Side-chain changes in a nanobody designed against ribosomal protein uL14

The target is large ribosomal subunit protein uL14 from Nautilia profundicola, and the binder is a nanobody of 117 residues. Every structure and binding effect described here is computed rather than measured.

Target sequence: MIQPFTRLKVADNSGAKEIMCIKVLGGSKRRYASVGDIIVASVKKALPNGKIKKGQVVKAVIVRTKKEVQRENGSLIRFDDNAAVIIDAKKEPIGTRIFGPIAREVRYEGFQKITSLAPEVL

Starting nanobody: QLQLVESGGGLVQAGGSMRLSCAASGFNDNTLVGWHRQAPGKQRELVAKILGSTTDYDDSVKGRFTISRDNTKNTVYLQMNSLKVEDTAVYYCAALDIRGGYVSEYWGQGTQVTVSS

The predicted pose of the binder on its target:
């Protein structure tokens, strides 16, 4: 489950490698985030000399979760990790490449460019 | 920079109560404080968090644990009632201090809670 203190892998080439959720966006009653949701996060690991620095606050969209996601046909999907893609204020990816598969819910939530950059959409 | 000091841990019988304290040099309205626990052989887990007046709990402790804040003492408390043997763990206080587009993360040293049957 994605909530404050949850650590996530960064699934792009933005320069951030790991982030930690500090806030779940999408309303005052939101306890947890899932695929396609936006979080505010702190950068925990980053490449040296990159644009994104350790400790920096970023926005990210969740692209994979370990917790199961239920689809309309009743099937369940889950991933081996929790991962997110860093976005700017216009909800555009900062990186140019997406690593690994991402959930198709990301497209449904309006992140079509992110899904187009991914090697696989599940 | 925050220094977090936990206190209040110890040995308690199942069904009993205990209050943990997390004291710091300065919490503010933008400081998110969480109590975490780590049982032997398990990963550390968040059990309760507080930001301003807003609280939230893991389902395993909801209704039994209460997180609270005393601004006059710069202290966050975890009141633990109806304790179970499964609650035995090292309990850690953690804080996220948000300033100027950056977040700093601070952890206490931990306090042992042992629940005997």

Numbering runs sequentially along each chain, without an antibody scheme. In the starting design, binder residues L32, H36, L46, A94 and L96 gather around target F5, with L96 also reaching target M20 and I22. Beside this cluster, binder E105 forms salt bridges with target R7 and K44. In CDR3, G101 and V103 make backbone-to-backbone hydrogen bonds with target V57 and G55, respectively. Binder K49 hydrogen-bonds to target Q3, while binder D56 and D59 pair with the charge of target R31.

Each mutant is made from, and compared with, the best design so far, called the parent. All changes are in the binder.

1. The first mutant combines L to F at position 51 in CDR2 with G to N at position 101 in CDR3. L51 has no lasting target contact, and G101 bonds to the backbone of target V57. Next to the parent, this mutant is predicted to bind slightly better, and both changes are carried forward. N101 keeps the backbone bond and F51 finds no steady partner, so the contacts neither explain the gain nor assign it to one change.

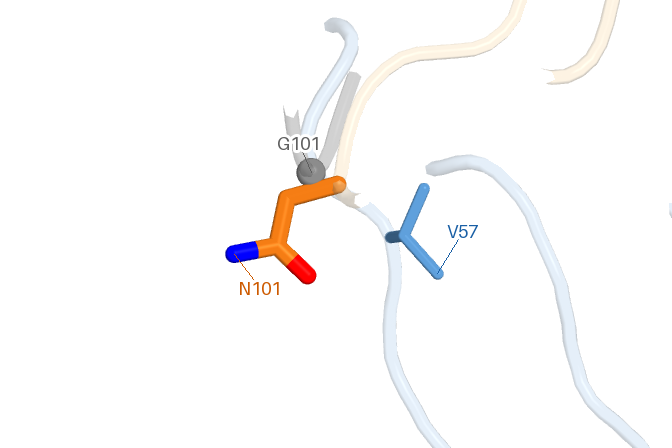
G to N at position 101 beside target V57, with the old side chain gray, the new one orange and the target blue. Throughout, dashed lines are the polar contacts of just the one model drawn; only those that persist from model to model count as bonds in the text.

2. L to I at position 96 alters a CDR3 residue lying against target F5, M20 and I22. The change likely disfavors complex formation strongly, and the parent stays. No reliable bound arrangement emerges. Isoleucine is as hydrophobic as leucine but branches closer to the backbone, a shape that may fit poorly among its neighbors in this parent.

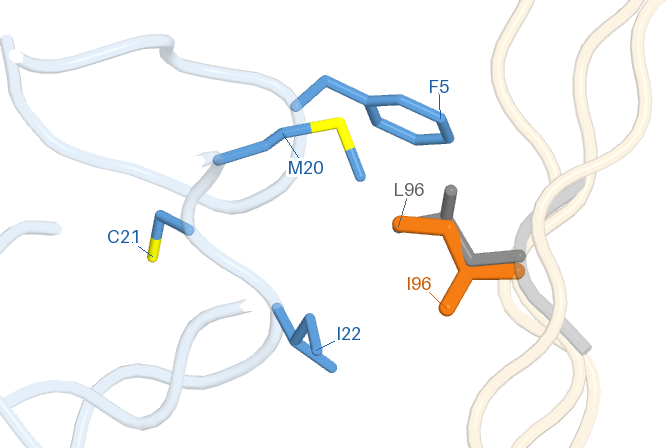
L to I at position 96, with target F5, M20, C21 and I22.

3. N to T at position 28 in CDR1 comes with F to L at position 51. Neither old residue touches the target consistently. Modelled engagement persists about unchanged, so neither change is kept. The new residues also lack steady contacts. Elsewhere, binder D56 trades its salt bridge with target R31 for a hydrogen bond to target Y32, one of several shifts that may cancel out.

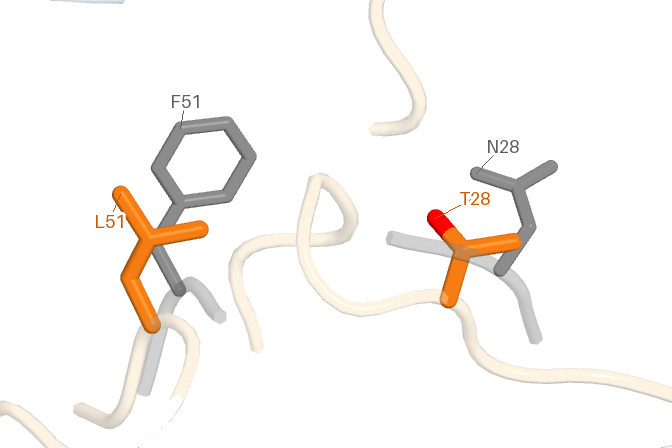
N to T at position 28 and F to L at position 51, with no target residue near enough to draw.

4. L replaces a charged CDR3 residue in the change E to L at position 105. The glutamate bridges to target R7 and K44 and rests on target M20. The predicted grip loosens greatly, and E105 stays. The mutant cannot be placed on the target with confidence. Leucine could suit the methionine, but it presumably leaves two positive charges without their partner.

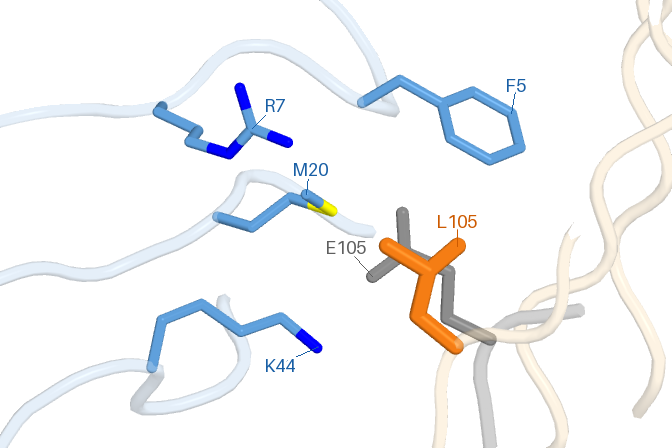
E to L at position 105, with target F5, R7, M20 and K44.

5. E to Q at position 105 swaps the same partner of target R7 and K44 for an amide. Carrying it, the binder is expected to be severely impaired in binding, and the parent stands. Again there is no dependable pose. Glutamine preserves the size and much of the hydrogen-bonding ability of glutamate, so the two mutants together point to negative charge as the requirement.

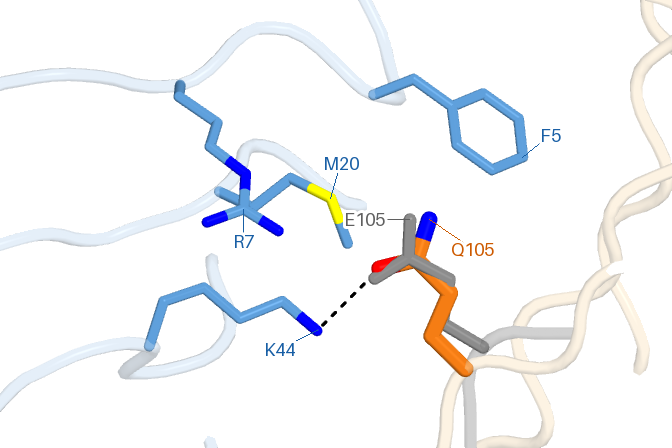
E to Q at position 105, with target F5, R7, M20 and K44.

6. A to F at position 94 enlarges a residue at the base of CDR3 that touches target F5. Compared with the parent, the mutant is computed to bind far worse and is dropped. Its position on the target is uncertain. The small alanine probably leaves room for target F5 that a second ring would fill.

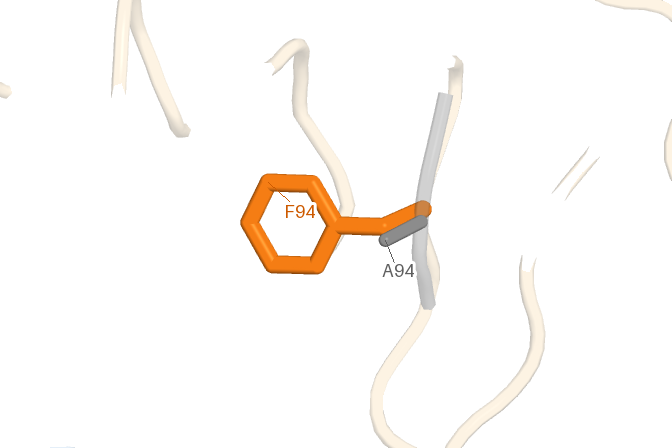
A to F at position 94, with the old binder laid onto the new pose and no target residue close enough to draw.

7. G to F at position 100 adds a ring where CDR3 only grazes target V57. This likely leaves complex formation essentially unaffected, and the glycine is retained. F100 makes no stable contact. Among the shifts elsewhere, binder N101 loses its backbone bond to target V57, while binder V103 settles against that valine. The ring seems to add nothing directly, and the rearrangements may offset one another.

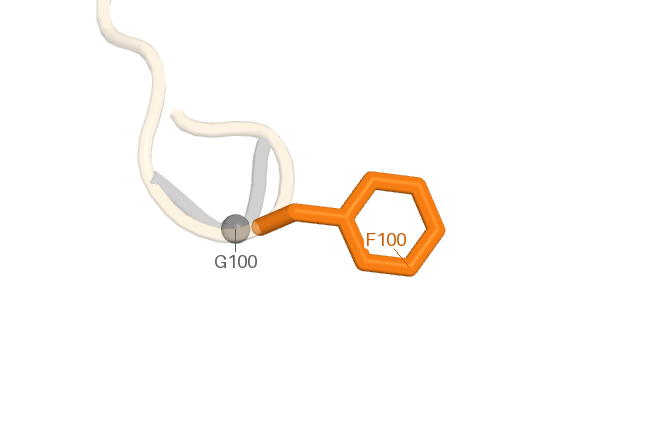
G to F at position 100, with no target residue near enough to draw.

8. L to Y at position 32 changes the CDR1 residue that sits against target P4 and F5. Predicted engagement wanes sharply, so the leucine remains. No convincing complex is found. A longer, rigid side chain with a polar tip may be too much for this snug hydrophobic spot.

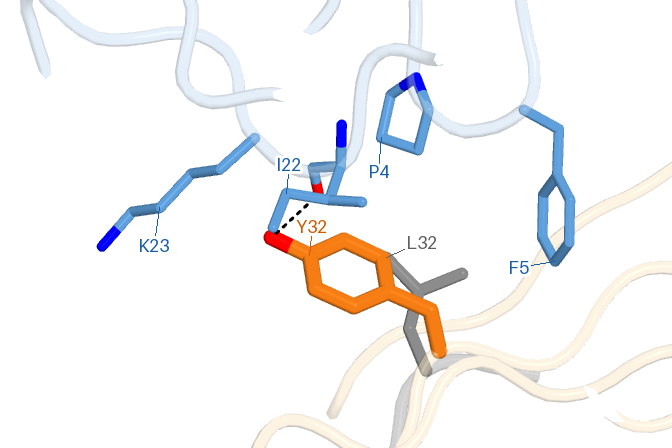
L to Y at position 32, with target P4, F5, I22 and K23.

9. L to W at position 96 returns to the leucine that spans target F5, M20 and I22. The modelled grip loosens drastically, and the change is discarded. With the pose in doubt, no new contacts can be trusted. Tryptophan plausibly overfills the space, as the aromatic residues at binder positions 32 and 94 appear to do.

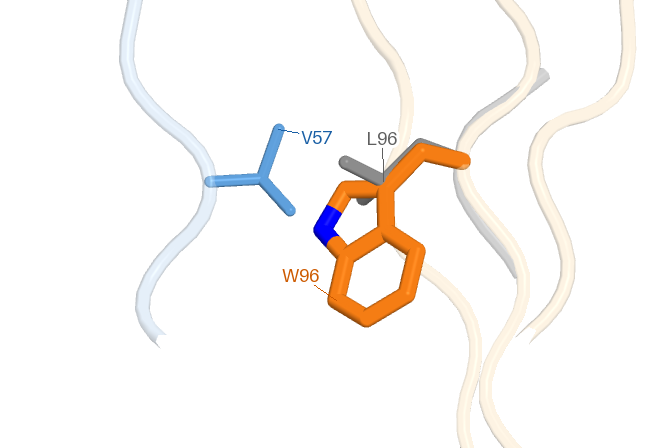
L to W at position 96, with the old binder laid onto the new pose and target V57 drawn.

10. N to L at position 101 replaces the CDR3 residue whose backbone bonds to target V57. With leucine here, the binder is predicted to be impaired in binding relative to the parent, and N101 stays. The backbone bond survives, so the contacts do not account for the loss. One possibility is that the loop favors backbone angles that glycine and asparagine adopt more easily than leucine.

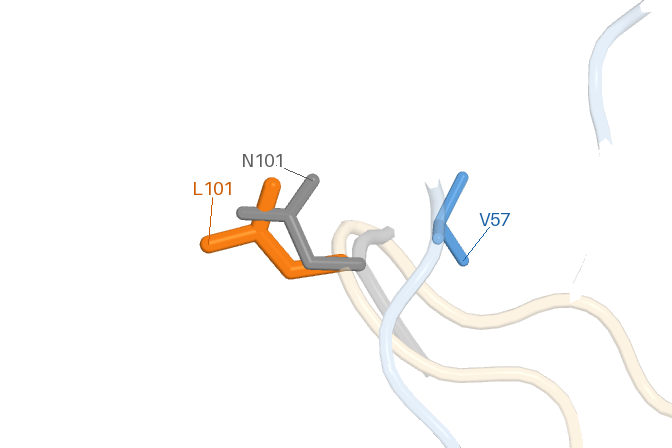
N to L at position 101, with target V57.

11. This mutant pairs L to I at position 96 with I to L at position 98, both in CDR3. L96 touches target F5, M20 and I22, whereas I98 has no regular partner. Next to the parent, it is predicted to bind far worse and is set aside. It has no well-defined pose. The change at 96 did this alone in mutant 2, so it is the probable cause, and L98 offers no rescue.

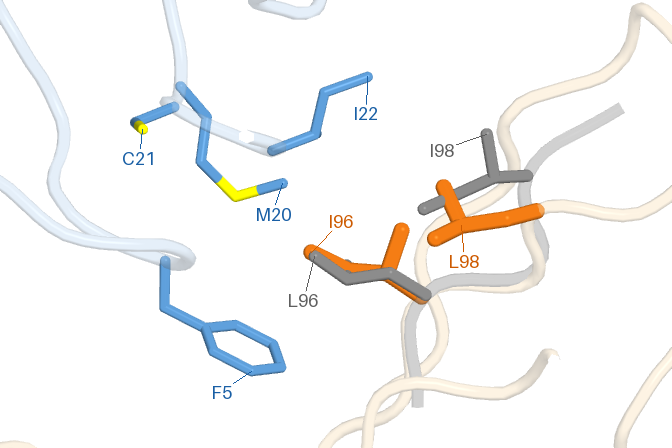
L to I at position 96 and I to L at position 98, with target F5, M20, C21 and I22.

12. D to Y at position 56 in CDR2 accompanies N to L at position 101. D56 lies against target R31 in a salt bridge, and N101 bonds to the backbone of target V57. The pair likely disfavors complex formation heavily, and neither is kept. The bound arrangement is unresolved. Since L101 alone cost less, Y56 probably adds harm. Its bulk may matter as well as the lost charge, because mutant 3 gave up this salt bridge without a clear penalty.

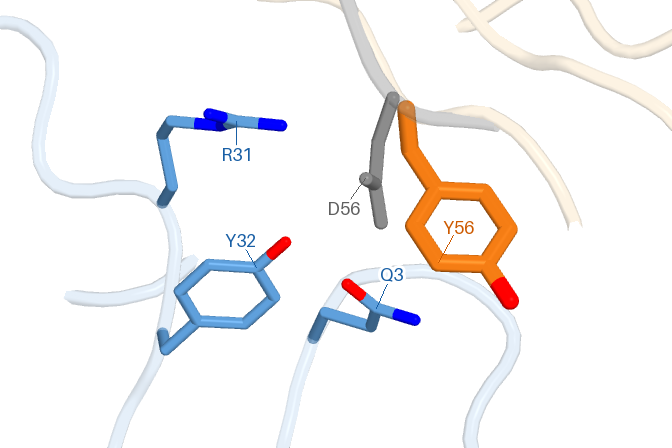
D to Y at position 56, with the old binder laid onto the new pose and target Q3, R31 and Y32 drawn.

13. Y to V at position 57 shrinks a CDR2 residue whose backbone hydrogen-bonds to target R31. Computed engagement intensifies, and this mutant becomes the parent. The valine makes the same bond, leaving the gain unexplained by contacts. Its preference for extended backbone shapes may help steady the segment carrying binder D56 and D59.

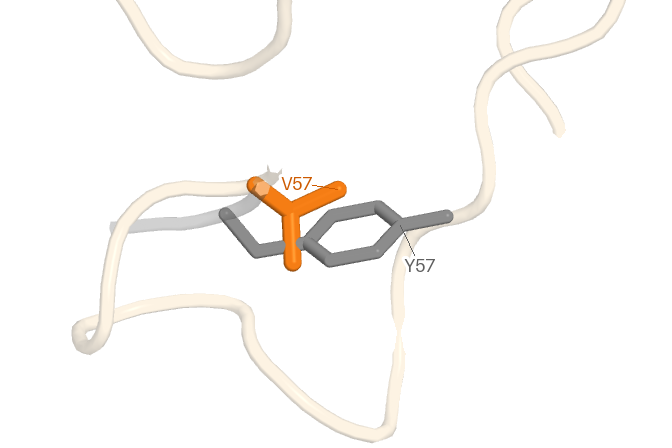
Y to V at binder position 57, with no target residue close enough to draw.

14. V to A at position 103 trims a CDR3 side chain that touches target I22 and S42, on a residue bonded to the backbone of target G55. The predicted grip tightens slightly, and the change is carried forward. A103 keeps the backbone bond but gives up both packing contacts. Binder F51 now reaches target I22, and binder L96 leaves target F5. The smaller residue may let nearby side chains settle a little more comfortably.

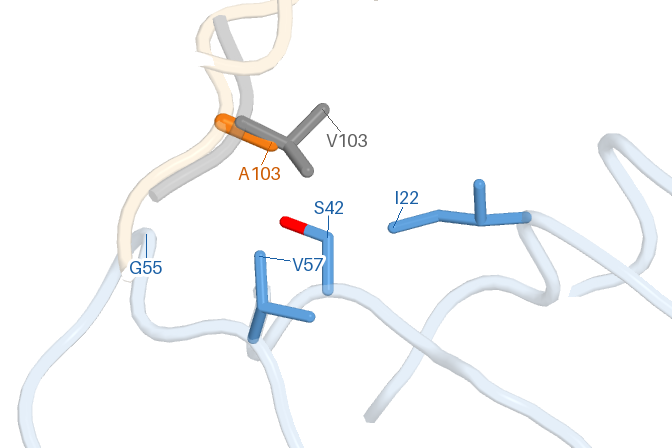
V to A at position 103, with target I22, S42, G55 and V57.

15. L to I at position 96 is now made in a parent carrying V57 and A103, where the leucine rests on target M20. The binder is expected to be about unchanged in binding, so L96 stays. I96 touches target F5, M20 and I22, while binder I98 loses a contact with target I22. The change that was so costly in mutant 2 is tolerated here. Room freed by A103 is a plausible reason, although the two parents also differ at position 57.

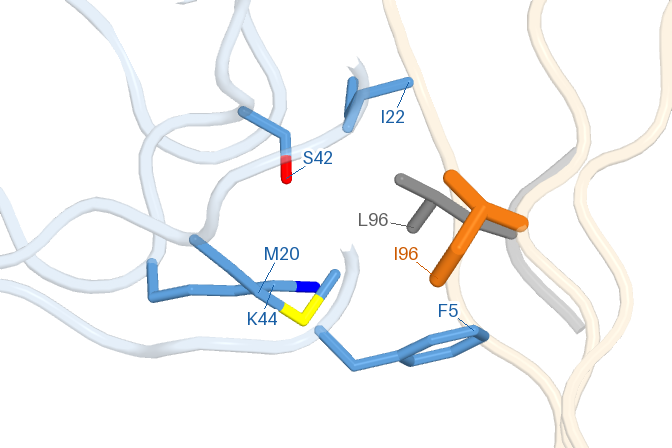
L to I at position 96, with target F5, M20, I22, S42 and K44.

16. T to H at position 54 alters a CDR2 residue that just brushes target S28. Mutant and parent are predicted to bind about equally well, and the threonine is kept. H54 skims target S28, K29 and R30. Elsewhere, binder L96 regains target F5, and binder Y102 lifts away from target G55 and Q56. Such light contact at the rim probably contributes little.

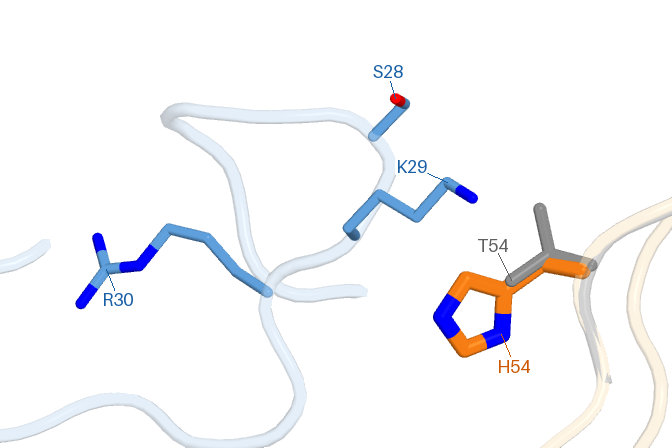
T to H at position 54, with target S28, K29 and R30.

The best design overall is mutant 14, which carries L to F at position 51, Y to V at position 57, G to N at position 101 and V to A at position 103. It is predicted to bind far better than the starting design, with moderate confidence in the modelled interface.

Final nanobody: QLQLVESGGGLVQAGGSMRLSCAASGFNDNTLVGWHRQAPGKQRELVAKIFGSTTDVDDSVKGRFTISRDNTKNTVYLQMNSLKVEDTAVYYCAALDIRGNYASEYWGQGTQVTVSS

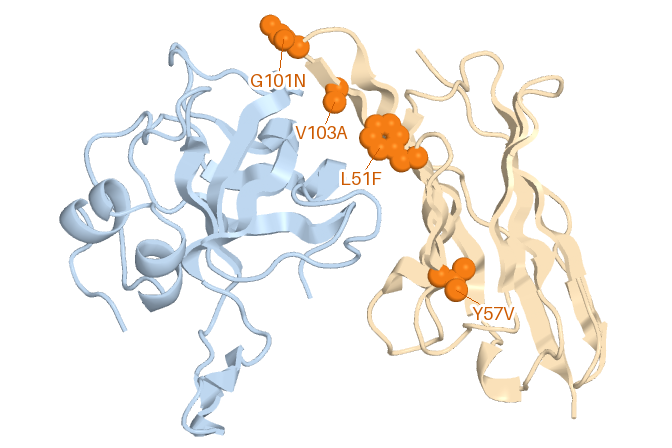
The whole final complex, with the target pale blue, the binder pale orange and the side chains that differ from the start as orange spheres.

For this target, the predictions favor a close-fitting, largely hydrophobic cluster over target P4, F5, M20 and I22, built from binder L32, H36, L46, A94 and L96, with F51 and I98 joining at target I22. Position 94 does best small, and positions 32 and 96 do best with medium aliphatic side chains. The predictions also favor negative charge opposite the target's basic residues, most clearly binder E105 against target R7 and K44, with binder D56 and D59 facing target R31.

Where the binder hydrogen-bonds through its backbone, modest side chains are preferred: valine at 57, asparagine over leucine at 101 and, by a slight margin, alanine at 103. The changes to avoid, by these predictions, are aromatic bulk at 32, 94, 96 and probably 56, and a neutral residue at 105. Even isoleucine at 96 calls for caution, because its fit appears to depend on the rest of the binder.